The target is a tRNA-splicing endonuclease subunit Sen15 domain-containing protein from Cantharellales.

Target sequence: MEGHPCVRDPLLELCIAHHVSYKYNDLQTVCARYPKHAQSLFQTYNDMIYVQQWVDVNVVEIAELSRAIVTGRKAADEPMRIVVPCSLSENLSIKWLNDVFQNCSPIPNEIWIGIVGDDSSMVYYKLSKGIVKPPM

Starting minibinder sequence: GEEKVLSWRSEETGRVYFAFSGAEDENINIFRLIKKILYSGKWIKIDELSDEEKEEYENWIQIEIDPDDLEKFLKAFQ

In silico complex, binder last:
Amino acid sequence: MEGHPCVRDPLLELCIAHHVSYKYNDLQTVCARYPKHAQSLFQTYNDMIYVQQWVDVNVVEIAELSRAIVTGRKAADEPMRIVVPCSLSENLSIKWLNDVFQNCSPIPNEIWIGIVGDDSSMVYYKLSKGIVKPPM
Amino acid sequence: GEEKVLSWRSEETGRVYFAFSGAEDENINIFRLIKKILYSGKWIKIDELSDEEKEEYENWIQIEIDPDDLEKFLKAFQ
Repeated sequence: MEGHPCVRDPLLELCIAHHVSYKYNDLQTVCARYPKHAQSLFQTYNDMIYVQQWVDVNVVEIAELSRAIVTGRKAADEPMRIVVPCSLSENLSIKWLNDVFQNCSPIPNEIWIGIVGDDSSMVYYKLSKGIVKPPM
Repeated sequence: GEEKVLSWRSEETGRVYFAFSGAEDENINIFRLIKKILYSGKWIKIDELSDEEKEEYENWIQIEIDPDDLEKFLKAFQ
């Protein structure tokens, strides 16, 4: 394995090497199963754990979407969030977004899409079902 | 509202919001649609929607864009 993000993250060090290896090996297997989305998945997963230091981060395969998503919490007492790794090359259409919401069970009220830019930067956008009254 | 997209901006945070009809089967990239709306300058205020209109939009998909990310967004989806 190259890049070695699992040894630079304090949470990964706390997880003991075999736990980190297990999660990292699971990611490699999922990336091999969905190679079209492997880069965005890998970078989003690493950003959530390594940079954002989220907890309870899991990769979840959704066969209906032919991809994986990432779930996690910003802290132990925060709600679980669904993050869909995406690249700029993807067609993020209304049809596709409806498919994402419908194939998460139970159907979520909100998701985040994690977009990997050309410069390897990450930007997260919150999407919700329905018009949520924003702070004015 | 009979538009395909509703857009507004929070005066407090500067965040911009777009909401798309969930009944559309359109394969057009939503970020390209957002870019066109931002360029056109058509904005509404969300407080103009009645409770009945908000229920009408319950199946719509809303995206929230932080103002710091707006320039990255526009650059990325040329």

All structures and changes in binding described here are computed predictions, not measurements.

## Trial 1: Two loops and helix 3

The starting design, the first incumbent, receives Glu12Pro/Ile28Phe/Phe77Glu. Binder Glu12 grazes target Pro135 and Met136, Ile28 skims the target stretch from Asn91 to Ile94, and Phe77 rests on target Leu88.

Predicted binding is weaker. Pro12 and Glu77 make no lasting contact, Phe28 stays peripheral, and binder Ile30 leaves target Ile94. Replacing a hydrophobic partner of Leu88 with a charge is a plausible cost.

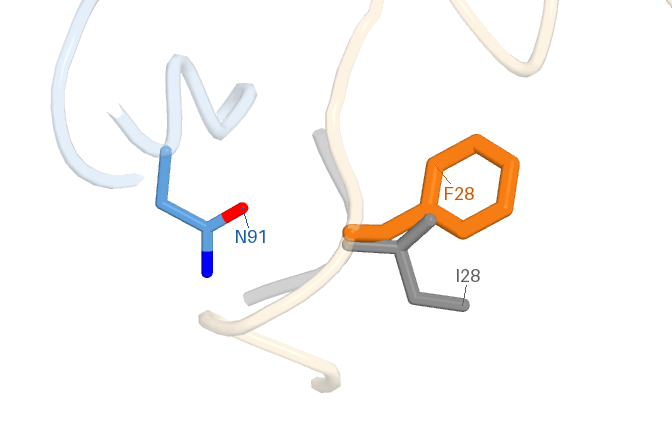
Ile28Phe near target Asn91, with the old side chain in gray, the new one in orange and the target in blue. Here and below, any dashes link polar atoms that lie close in one sampled model; a bond that most other predictions lack is treated as absent in the text.

## Trial 2: Strand 3 and helix 3

In Glu64Val/Ala76Pro/Phe77Tyr, the outgoing Glu64 pairs its backbone with target Lys126, while Ala76 and Phe77 lie against target Leu88.

The variant ranks worse. Val64 keeps the pairing, Pro76 still meets Leu88, and Tyr77 hydrogen-bonds to that residue's backbone. The contacts do not explain the loss, though proline may strain helix 3.

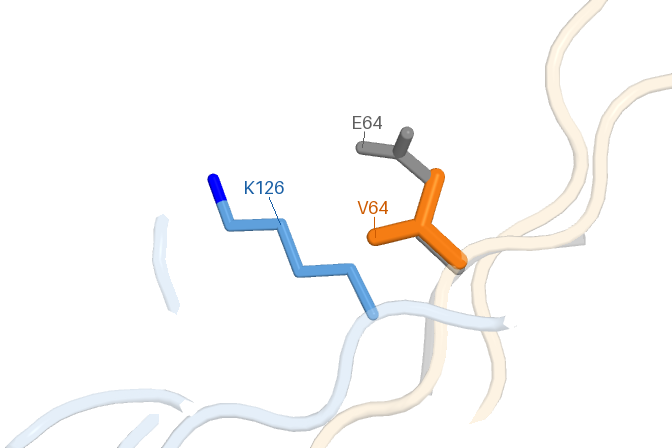
Glu64Val beside target Lys126.

## Trial 3: An alanine and two phenylalanines

Ala19Asn/Phe31Ile/Phe73Met alters three nonpolar residues. Ala19 touches target Ile131, Phe31 sits among target Leu92, Ile113, Ile115 and Tyr125, and Phe73 also meets Tyr125.

This is a much poorer predicted binder. Asn19 hydrogen-bonds to the backbone of target Gly130, Ile31 trades Ile113 for target Leu88, and Met73 stays on Tyr125. A polar amide may suit the surroundings of Ile131 badly, but its effect cannot be separated from the loss of the two rings.

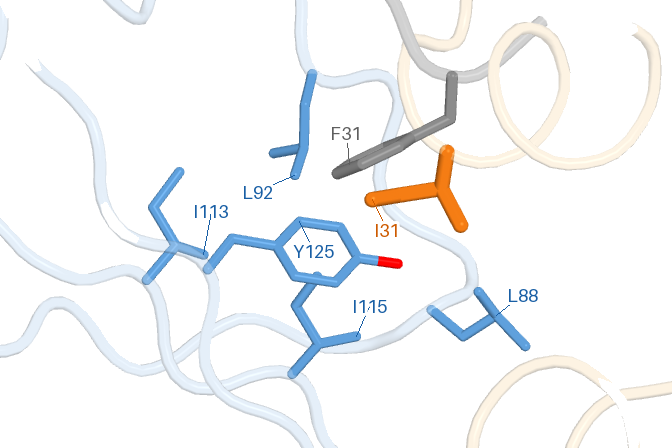
Phe31Ile among target Leu88, Leu92, Ile113, Ile115 and Tyr125.

## Trial 4: Positions 28, 54 and 73

The substitutions are Ile28Gln/Lys54Tyr/Phe73Leu. Ile28 skims target Asn91 to Ile94, Lys54 sits close to the like charge of target Lys133, and Phe73 contacts target Tyr125.

Predicted binding is improved, and this design becomes the incumbent. Tyr54 lies against target Ile131 and Lys133, and binder Asp51 gains a salt bridge to Lys133. Gln28 and Leu73 keep their predecessors' contacts, so the likeliest explanation is that an aromatic surface replaces charge repulsion at position 54.

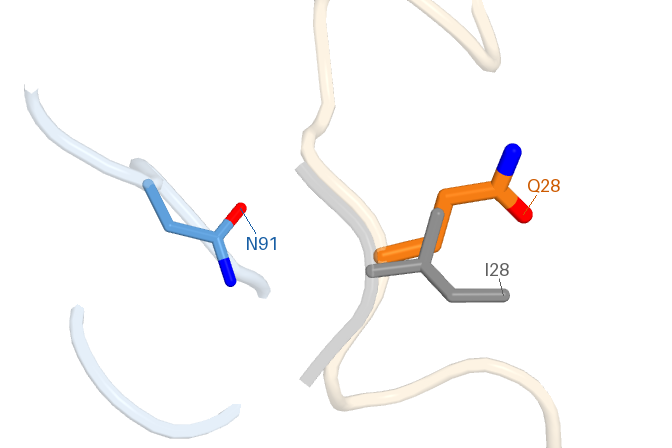
Ile28Gln near target Asn91.

## Trial 5: Positions 19, 57 and 69

Ala19Tyr/Tyr57Trp/Asp69Leu enlarges two residues that touch target Ile131 and replaces an aspartate lying on target Val123.

Predicted binding is reduced. Trp57 and Leu69 keep those partners, but Tyr19 only brushes target Pro134, and the salt bridge from binder Asp51 disappears. Together with the asparagine result, this suggests that position 19 suits a small nonpolar residue.

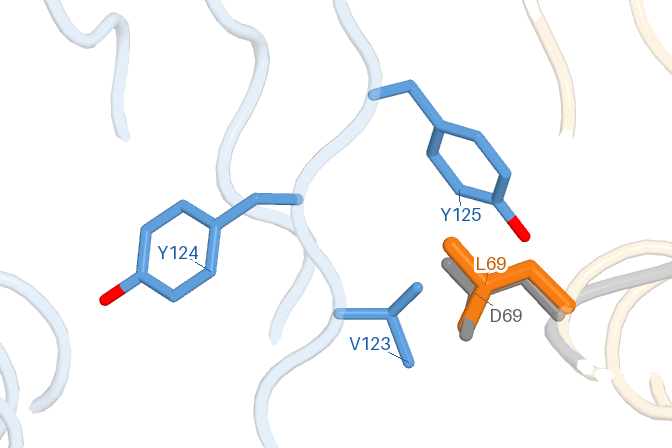
Asp69Leu beside target Val123, Tyr124 and Tyr125.

## Trial 6: Two leucines and a charge reversal

Before Phe20Leu/Asp51Arg/Phe77Leu, the phenylalanines contact target Ile94 and Leu88 respectively, and Asp51 forms the salt bridge to target Lys133.

Predicted binding is essentially unchanged, and the incumbent stays. Leu20 still reaches Ile94, while Arg51 and Leu77 have no stable partner. The salt bridge appears dispensable, although new contacts from binder Ile30 and Phe31 may mask a cost.

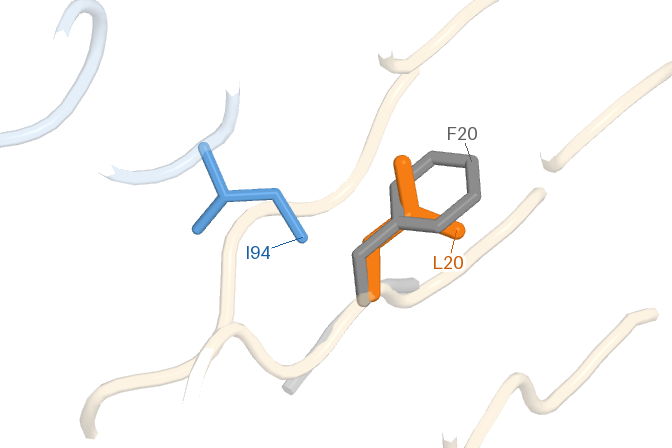
Phe20Leu against target Ile94.

## Trial 7: Position 29 and helix 2

Next is Asn29Met/Asp51Pro/Tyr57Arg. Asn29 hydrogen-bonds with target Glu90 and Asn91, Asp51 pairs with target Lys133, and Tyr57 covers target Ile131.

The design ranks far worse. Met29 touches target Asn91 and Ser93 without the hydrogen bonds, Pro51 loses the salt bridge, and Arg57 remains on Ile131. Lost polar anchoring, a proline in helix 2 and a charge beside a hydrophobic residue could each contribute.

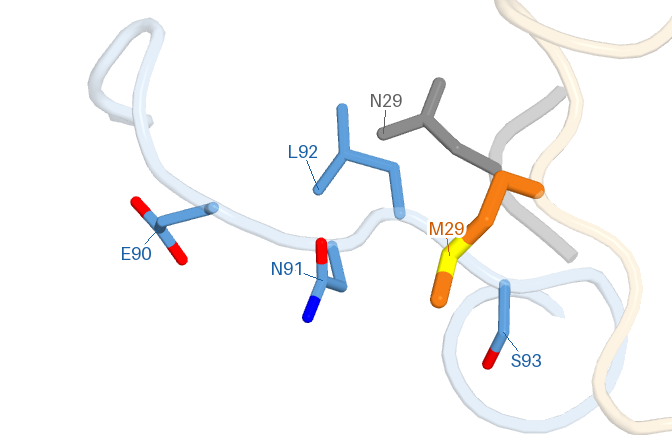
Asn29Met beside target Glu90, Asn91, Leu92 and Ser93.

## Trial 8: Positions 58, 62 and 76

This trial makes Glu58Lys/Gln62Val/Ala76Leu. Glu58 grazes target Lys129 and Gly130. Gln62 pairs its backbone with target Ser128 and hydrogen-bonds to the backbone of target Val132. Ala76 has no persistent contact in the incumbent.

Predicted binding is stronger, and all three substitutions carry forward. Lys58 forms a backbone bond with Gly130, Val62 keeps the Ser128 pairing while settling against target Gly130 and Ile131, and Leu76 reaches target Leu88. Valine's preference for strands and the added nonpolar contact probably help, though no substitution is tested alone.

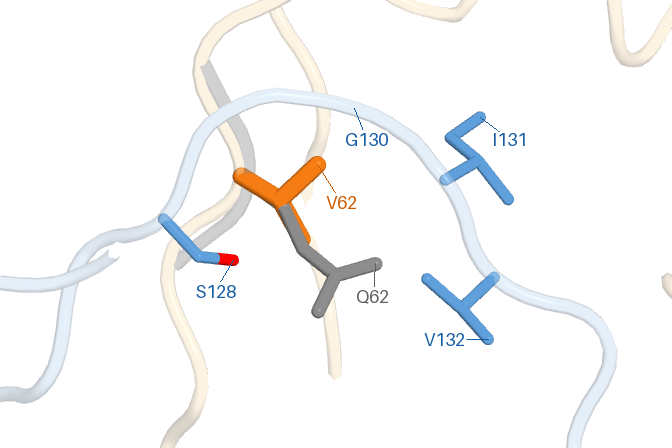
Gln62Val with target Ser128, Gly130, Ile131 and Val132.

## Trial 9: Positions 24, 37 and 69

Of the residues replaced in Glu24Ile/Ile37Leu/Asp69Gln, only Asp69 has a consistent partner, target Val123.

The result is a poorer predicted binder. Ile24 reaches target Ile94, Gln69 adds a hydrogen bond to the backbone of target Tyr124, and Leu37 stays off the interface. Meanwhile binder Asn27 loses its bond to target Asn91, and binder Phe31 leaves target Ile113. These mixed changes give no clear cause.

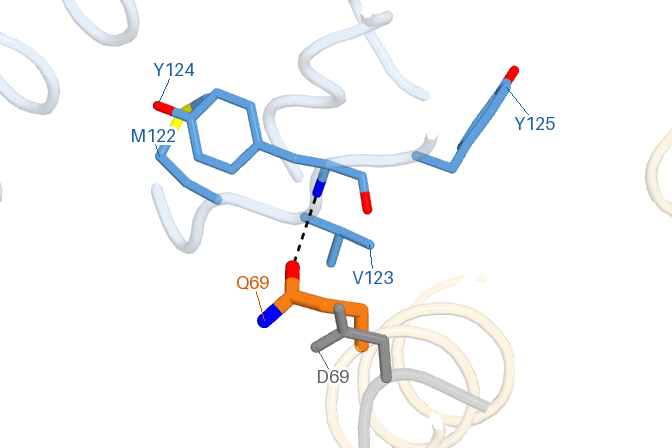
Asp69Gln alongside target Met122, Val123, Tyr124 and Tyr125.

## Trial 10: Positions 28, 46 and 54

Gln28Phe/Ile46Trp/Tyr54Gln adds two aromatic residues and removes one. Gln28 skims target Asn91 to Ile94, Ile46 touches target Ile131, and Tyr54 spans target Ile131, Val132 and Lys133.

Predicted binding is much weaker. Phe28 engages target Ser93 and Ile94, and Trp46 extends to target Lys133 and Pro134. However, Gln54 loses contact, and binder Glu26 gives up its backbone bonds to target Ile94 and Lys95. The added bulk apparently cannot make up for the missing tyrosine and the rearranged loop.

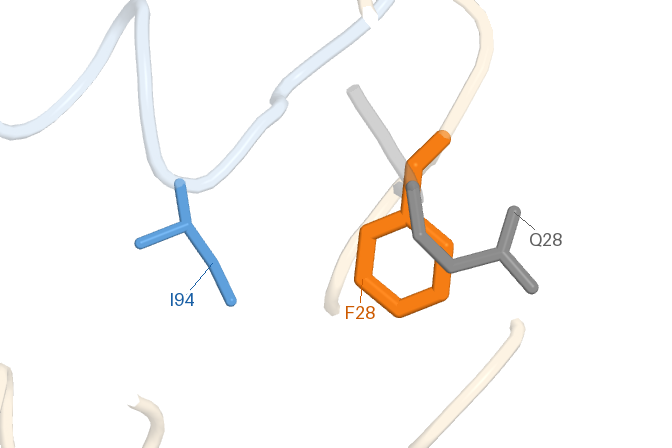
Gln28Phe near target Ile94.

## Trial 11: Positions 28, 29 and 64

With Gln28Trp/Asn29Leu/Glu64Lys, the binder gives up the lightly engaged Gln28, an asparagine bonded to target Asn91, and a glutamate paired through its backbone with target Lys126.

The variant ranks far worse. Trp28 meets target Ile94, Leu29 touches Asn91 without bonding, and Lys64 keeps the pairing but brings a like charge near Lys126. Binder Glu26 again loses its backbone bonds, suggesting that a large ring at position 28 displaces the loop.

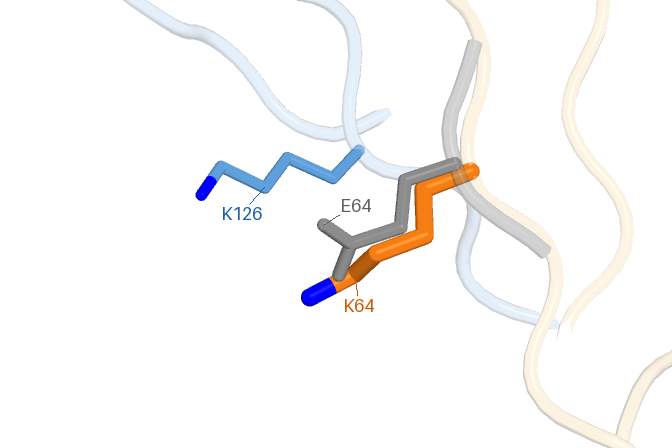
Glu64Lys beside target Lys126.

## Trial 12: The loop before helix 1

Asp25Gly/Glu26Gly/Asn29His falls within one loop. Asp25 brushes target Ile94, Glu26 makes backbone bonds with target Ile94 and Lys95, and Asn29 bonds to target Asn91.

Predicted binding is sharply reduced. Both glycines merely graze the target around Asn91 and Leu92, His29 has no lasting partner, and binder Ile30 loses its backbone bond to Leu92. Glycine's flexibility and the missing asparagine probably let the loop slip.

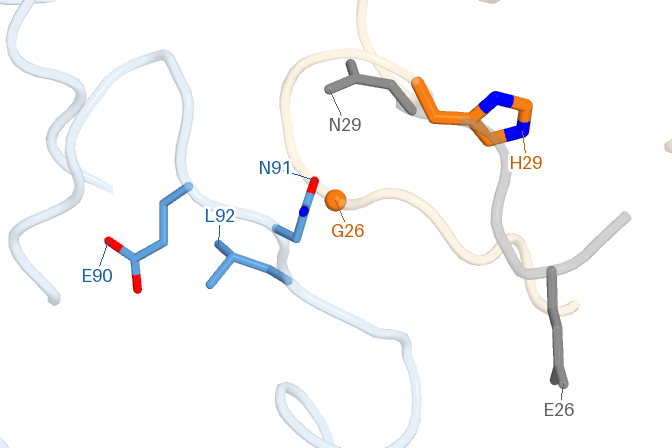
Glu26Gly/Asn29His near target Glu90, Asn91 and Leu92, with the old binder overlaid on the new pose.

## Trial 13: Positions 46, 62 and 69

In Ile46Val/Val62Ile/Asp69Trp, the original Ile46 and Val62 both contact target Ile131, and Asp69 lies on target Val123.

This is a far poorer predicted binder. Val46 hardly reaches Ile131, and binder Ala19 loses it too. Ile62 reproduces valine's contacts, while Trp69 adds target Tyr125. A looser fit around Ile131 is a reasonable explanation, though tryptophan's bulk may also matter.

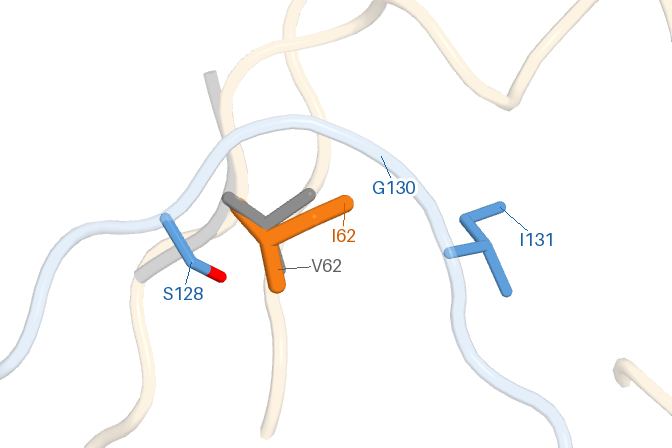
Val62Ile with target Ser128, Gly130 and Ile131.

## Trial 14: Positions 24, 31 and 77

The set here is Glu24Ile/Phe31Pro/Phe77Leu. Glu24 has no regular partner, Phe31 sits among target Leu92, Ile113, Ile115 and Tyr125, and Phe77 rests on target Leu88.

The design ranks better and becomes the incumbent. Pro31 abandons the ring's contacts and joins Leu77 on Leu88. Ile24 lies against target Ile94 and takes over binder Glu26's backbone bonds to Ile94 and Lys95, while binder Gln28 and Asn29 gain bonds to the target backbone. Since Glu24Ile and Phe77Leu each appear earlier without a gain, the benefit may depend on a loop rearrangement that proline supports.

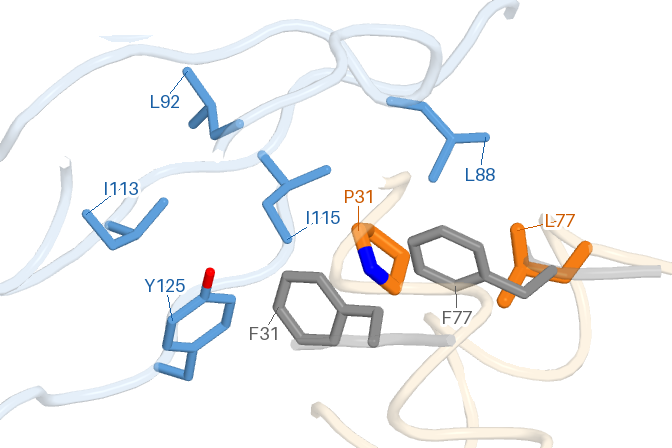
Phe31Pro/Phe77Leu with target Leu88, Leu92, Ile113, Ile115 and Tyr125.

## Trial 15: Helices 1 and 3

Ile30Lys/Leu73Val/Leu77Tyr replaces three aliphatic residues. Ile30 lightly touches target Leu92, Ile94, Leu97 and Tyr125, Leu73 meets target Val123, and Leu77 meets target Leu88.

Predicted binding is weaker. Val73 holds Val123 and Tyr77 adds target Ile115 and Tyr125, but Lys30 only grazes target Asn91, and binder Ile24 loses its backbone bonds. Lysine may be unsuited to isoleucine's nonpolar surroundings, shifting the adjoining loop.

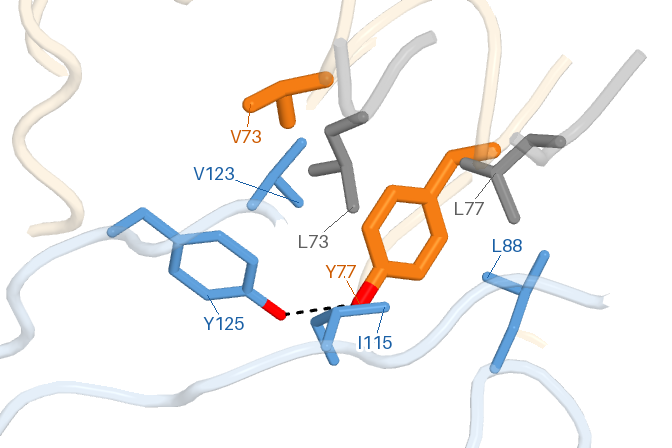
Leu73Val/Leu77Tyr near target Leu88, Ile115, Val123 and Tyr125, with the old binder overlaid on the new pose.

## Trial 16: Position 25 and strand 3

Before Asp25Ser/Val62Ala/Glu64Arg, Asp25 touches target Lys95, Val62 contacts target Gly130 and Ile131, and Glu64 has a salt bridge to target Lys126.

The variant ranks about the same and is not adopted. Ser25 makes only glancing contact, Ala62 loses valine's side-chain contacts, and Arg64 puts a like charge by Lys126. Both strand residues keep their backbone bonds to target Ser128 and Lys126, which may matter more than the lost side-chain interactions.

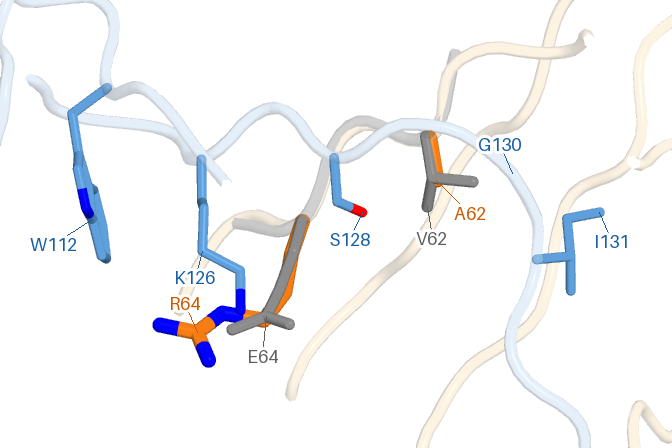
Val62Ala/Glu64Arg with target Trp112, Lys126, Ser128, Gly130 and Ile131.

## Trial 17: The entry to strand 3

The substitutions are Lys58His/Ile61Leu/Val62Tyr. Lys58 shares a backbone bond with target Gly130, Ile61 nestles among target Ile94, Asn98, Phe101 and Lys129, and Val62 contacts target Gly130 and Ile131.

Predicted binding is greatly reduced. His58 loses the bond, Leu61 touches only target Ile94 and Leu127, and Tyr62 lies on target Ser128 instead of Gly130 and Ile131. Backbone pairing with Ser128 survives, so poor side-chain fit is the likelier cause.

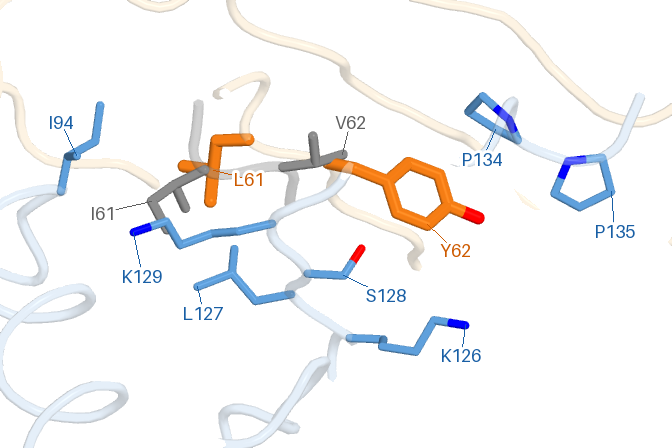
Ile61Leu/Val62Tyr with target residues including Ile94, Leu127, Ser128 and Lys129.

## Trial 18: Positions 25, 47 and 63

Asp25Glu/Asp47Lys/Ile63Ser changes an aspartate on target Lys95, another just reaching target Pro134, and an isoleucine bridging target Tyr125 and Leu127.

The design ranks worse. Lys47 gains contact with target Pro134 and Met136, but Glu25 disengages, Ser63 loses Leu127, and binder Ile24 loses its backbone bonds. Serine is probably too small and polar for this hydrophobic face of the target strand.

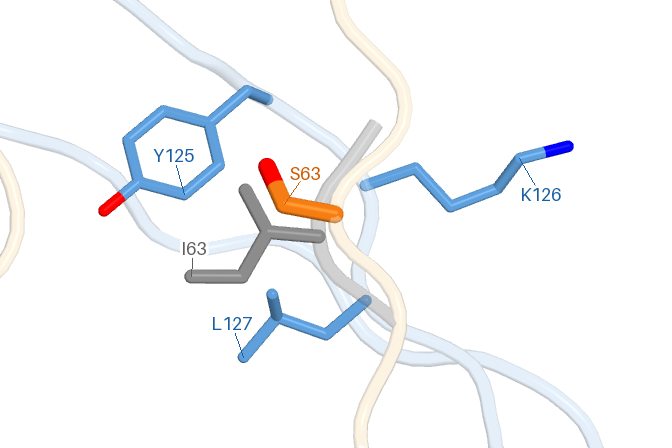
Ile63Ser opposite target Tyr125, Lys126 and Leu127.

## Trial 19: Positions 20, 46 and 65

Phe20Ile/Ile46Val/Ile65Thr shrinks three side chains. Phe20 contacts target Ile94, Ile46 contacts target Ile131 and Pro134, and Ile65 contacts target Tyr125.

Predicted binding is far weaker, so the incumbent stands. Ile20 and Thr65 keep their partners, but Val46 loses Ile131, and binder Ile24 comes away from target Ile94 and Lys95. Both trials containing Val46 fare badly, which suggests that isoleucine's extra reach matters.

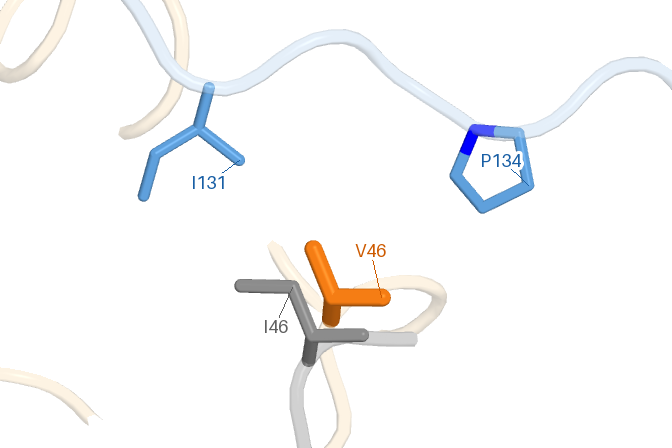
Ile46Val beside target Ile131 and Pro134.

## The resulting design and the target's preferences

The best design comes from trial 14 and carries Glu24Ile/Ile28Gln/Phe31Pro/Lys54Tyr/Glu58Lys/Gln62Val/Phe73Leu/Ala76Leu/Phe77Leu. It ranks far better than the start, and its interface is predicted with confidence.

Final sequence: GEEKVLSWRSEETGRVYFAFSGAIDENQNIPRLIKKILYSGKWIKIDELSDEEYEEYKNWIVIEIDPDDLEKLLKLLQ

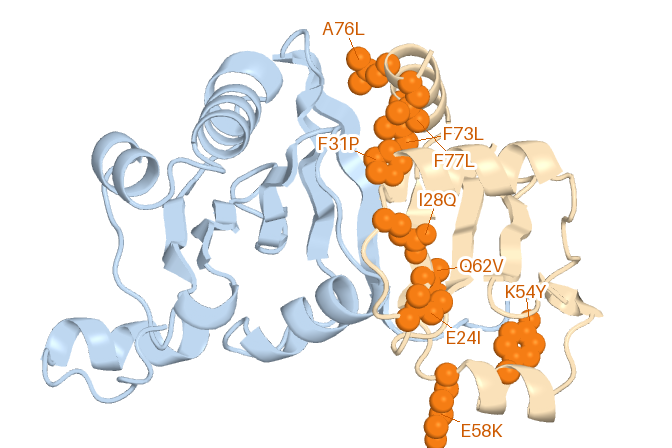
The whole final complex, with the target in pale blue, the binder in pale orange and side chains that differ from the start as orange spheres.

The predictions favor a binder strand paired with target Lys126 and Ser128 through the backbone of positions 64 and 62. Isoleucines at 61, 63 and 65 cover the adjoining hydrophobic surface, including target Phe101, Tyr125 and Leu127. Position 62 suits valine and seems to tolerate alanine, while charge at 64 looks secondary.

Around target Ile131, they favor a close nonpolar fit from binder Trp8, Ala19, Ile46, Tyr54 and Tyr57, with tyrosine rather than lysine facing target Lys133. Along target Leu88 to Lys95, they favor a loop anchored by hydrogen bonds from binder Ile24, Asn27, Gln28 and Asn29, followed by Pro31. Binder Phe20 covers target Ile94, and helix 3 places Asp69 and Leu73 on target Val123 and Leu77 on target Leu88.

Because substitutions come in groups, warnings about single positions are inferences. The poorer predicted binders argue against aromatics at 28, larger residues at 19 or 62, lysine at 30, small polar residues at 63 or 65, and glutamate or tyrosine at 77. Every trial replacing binder Asn29, Ile46 or Asp69 also ranks worse, even when it adds contacts.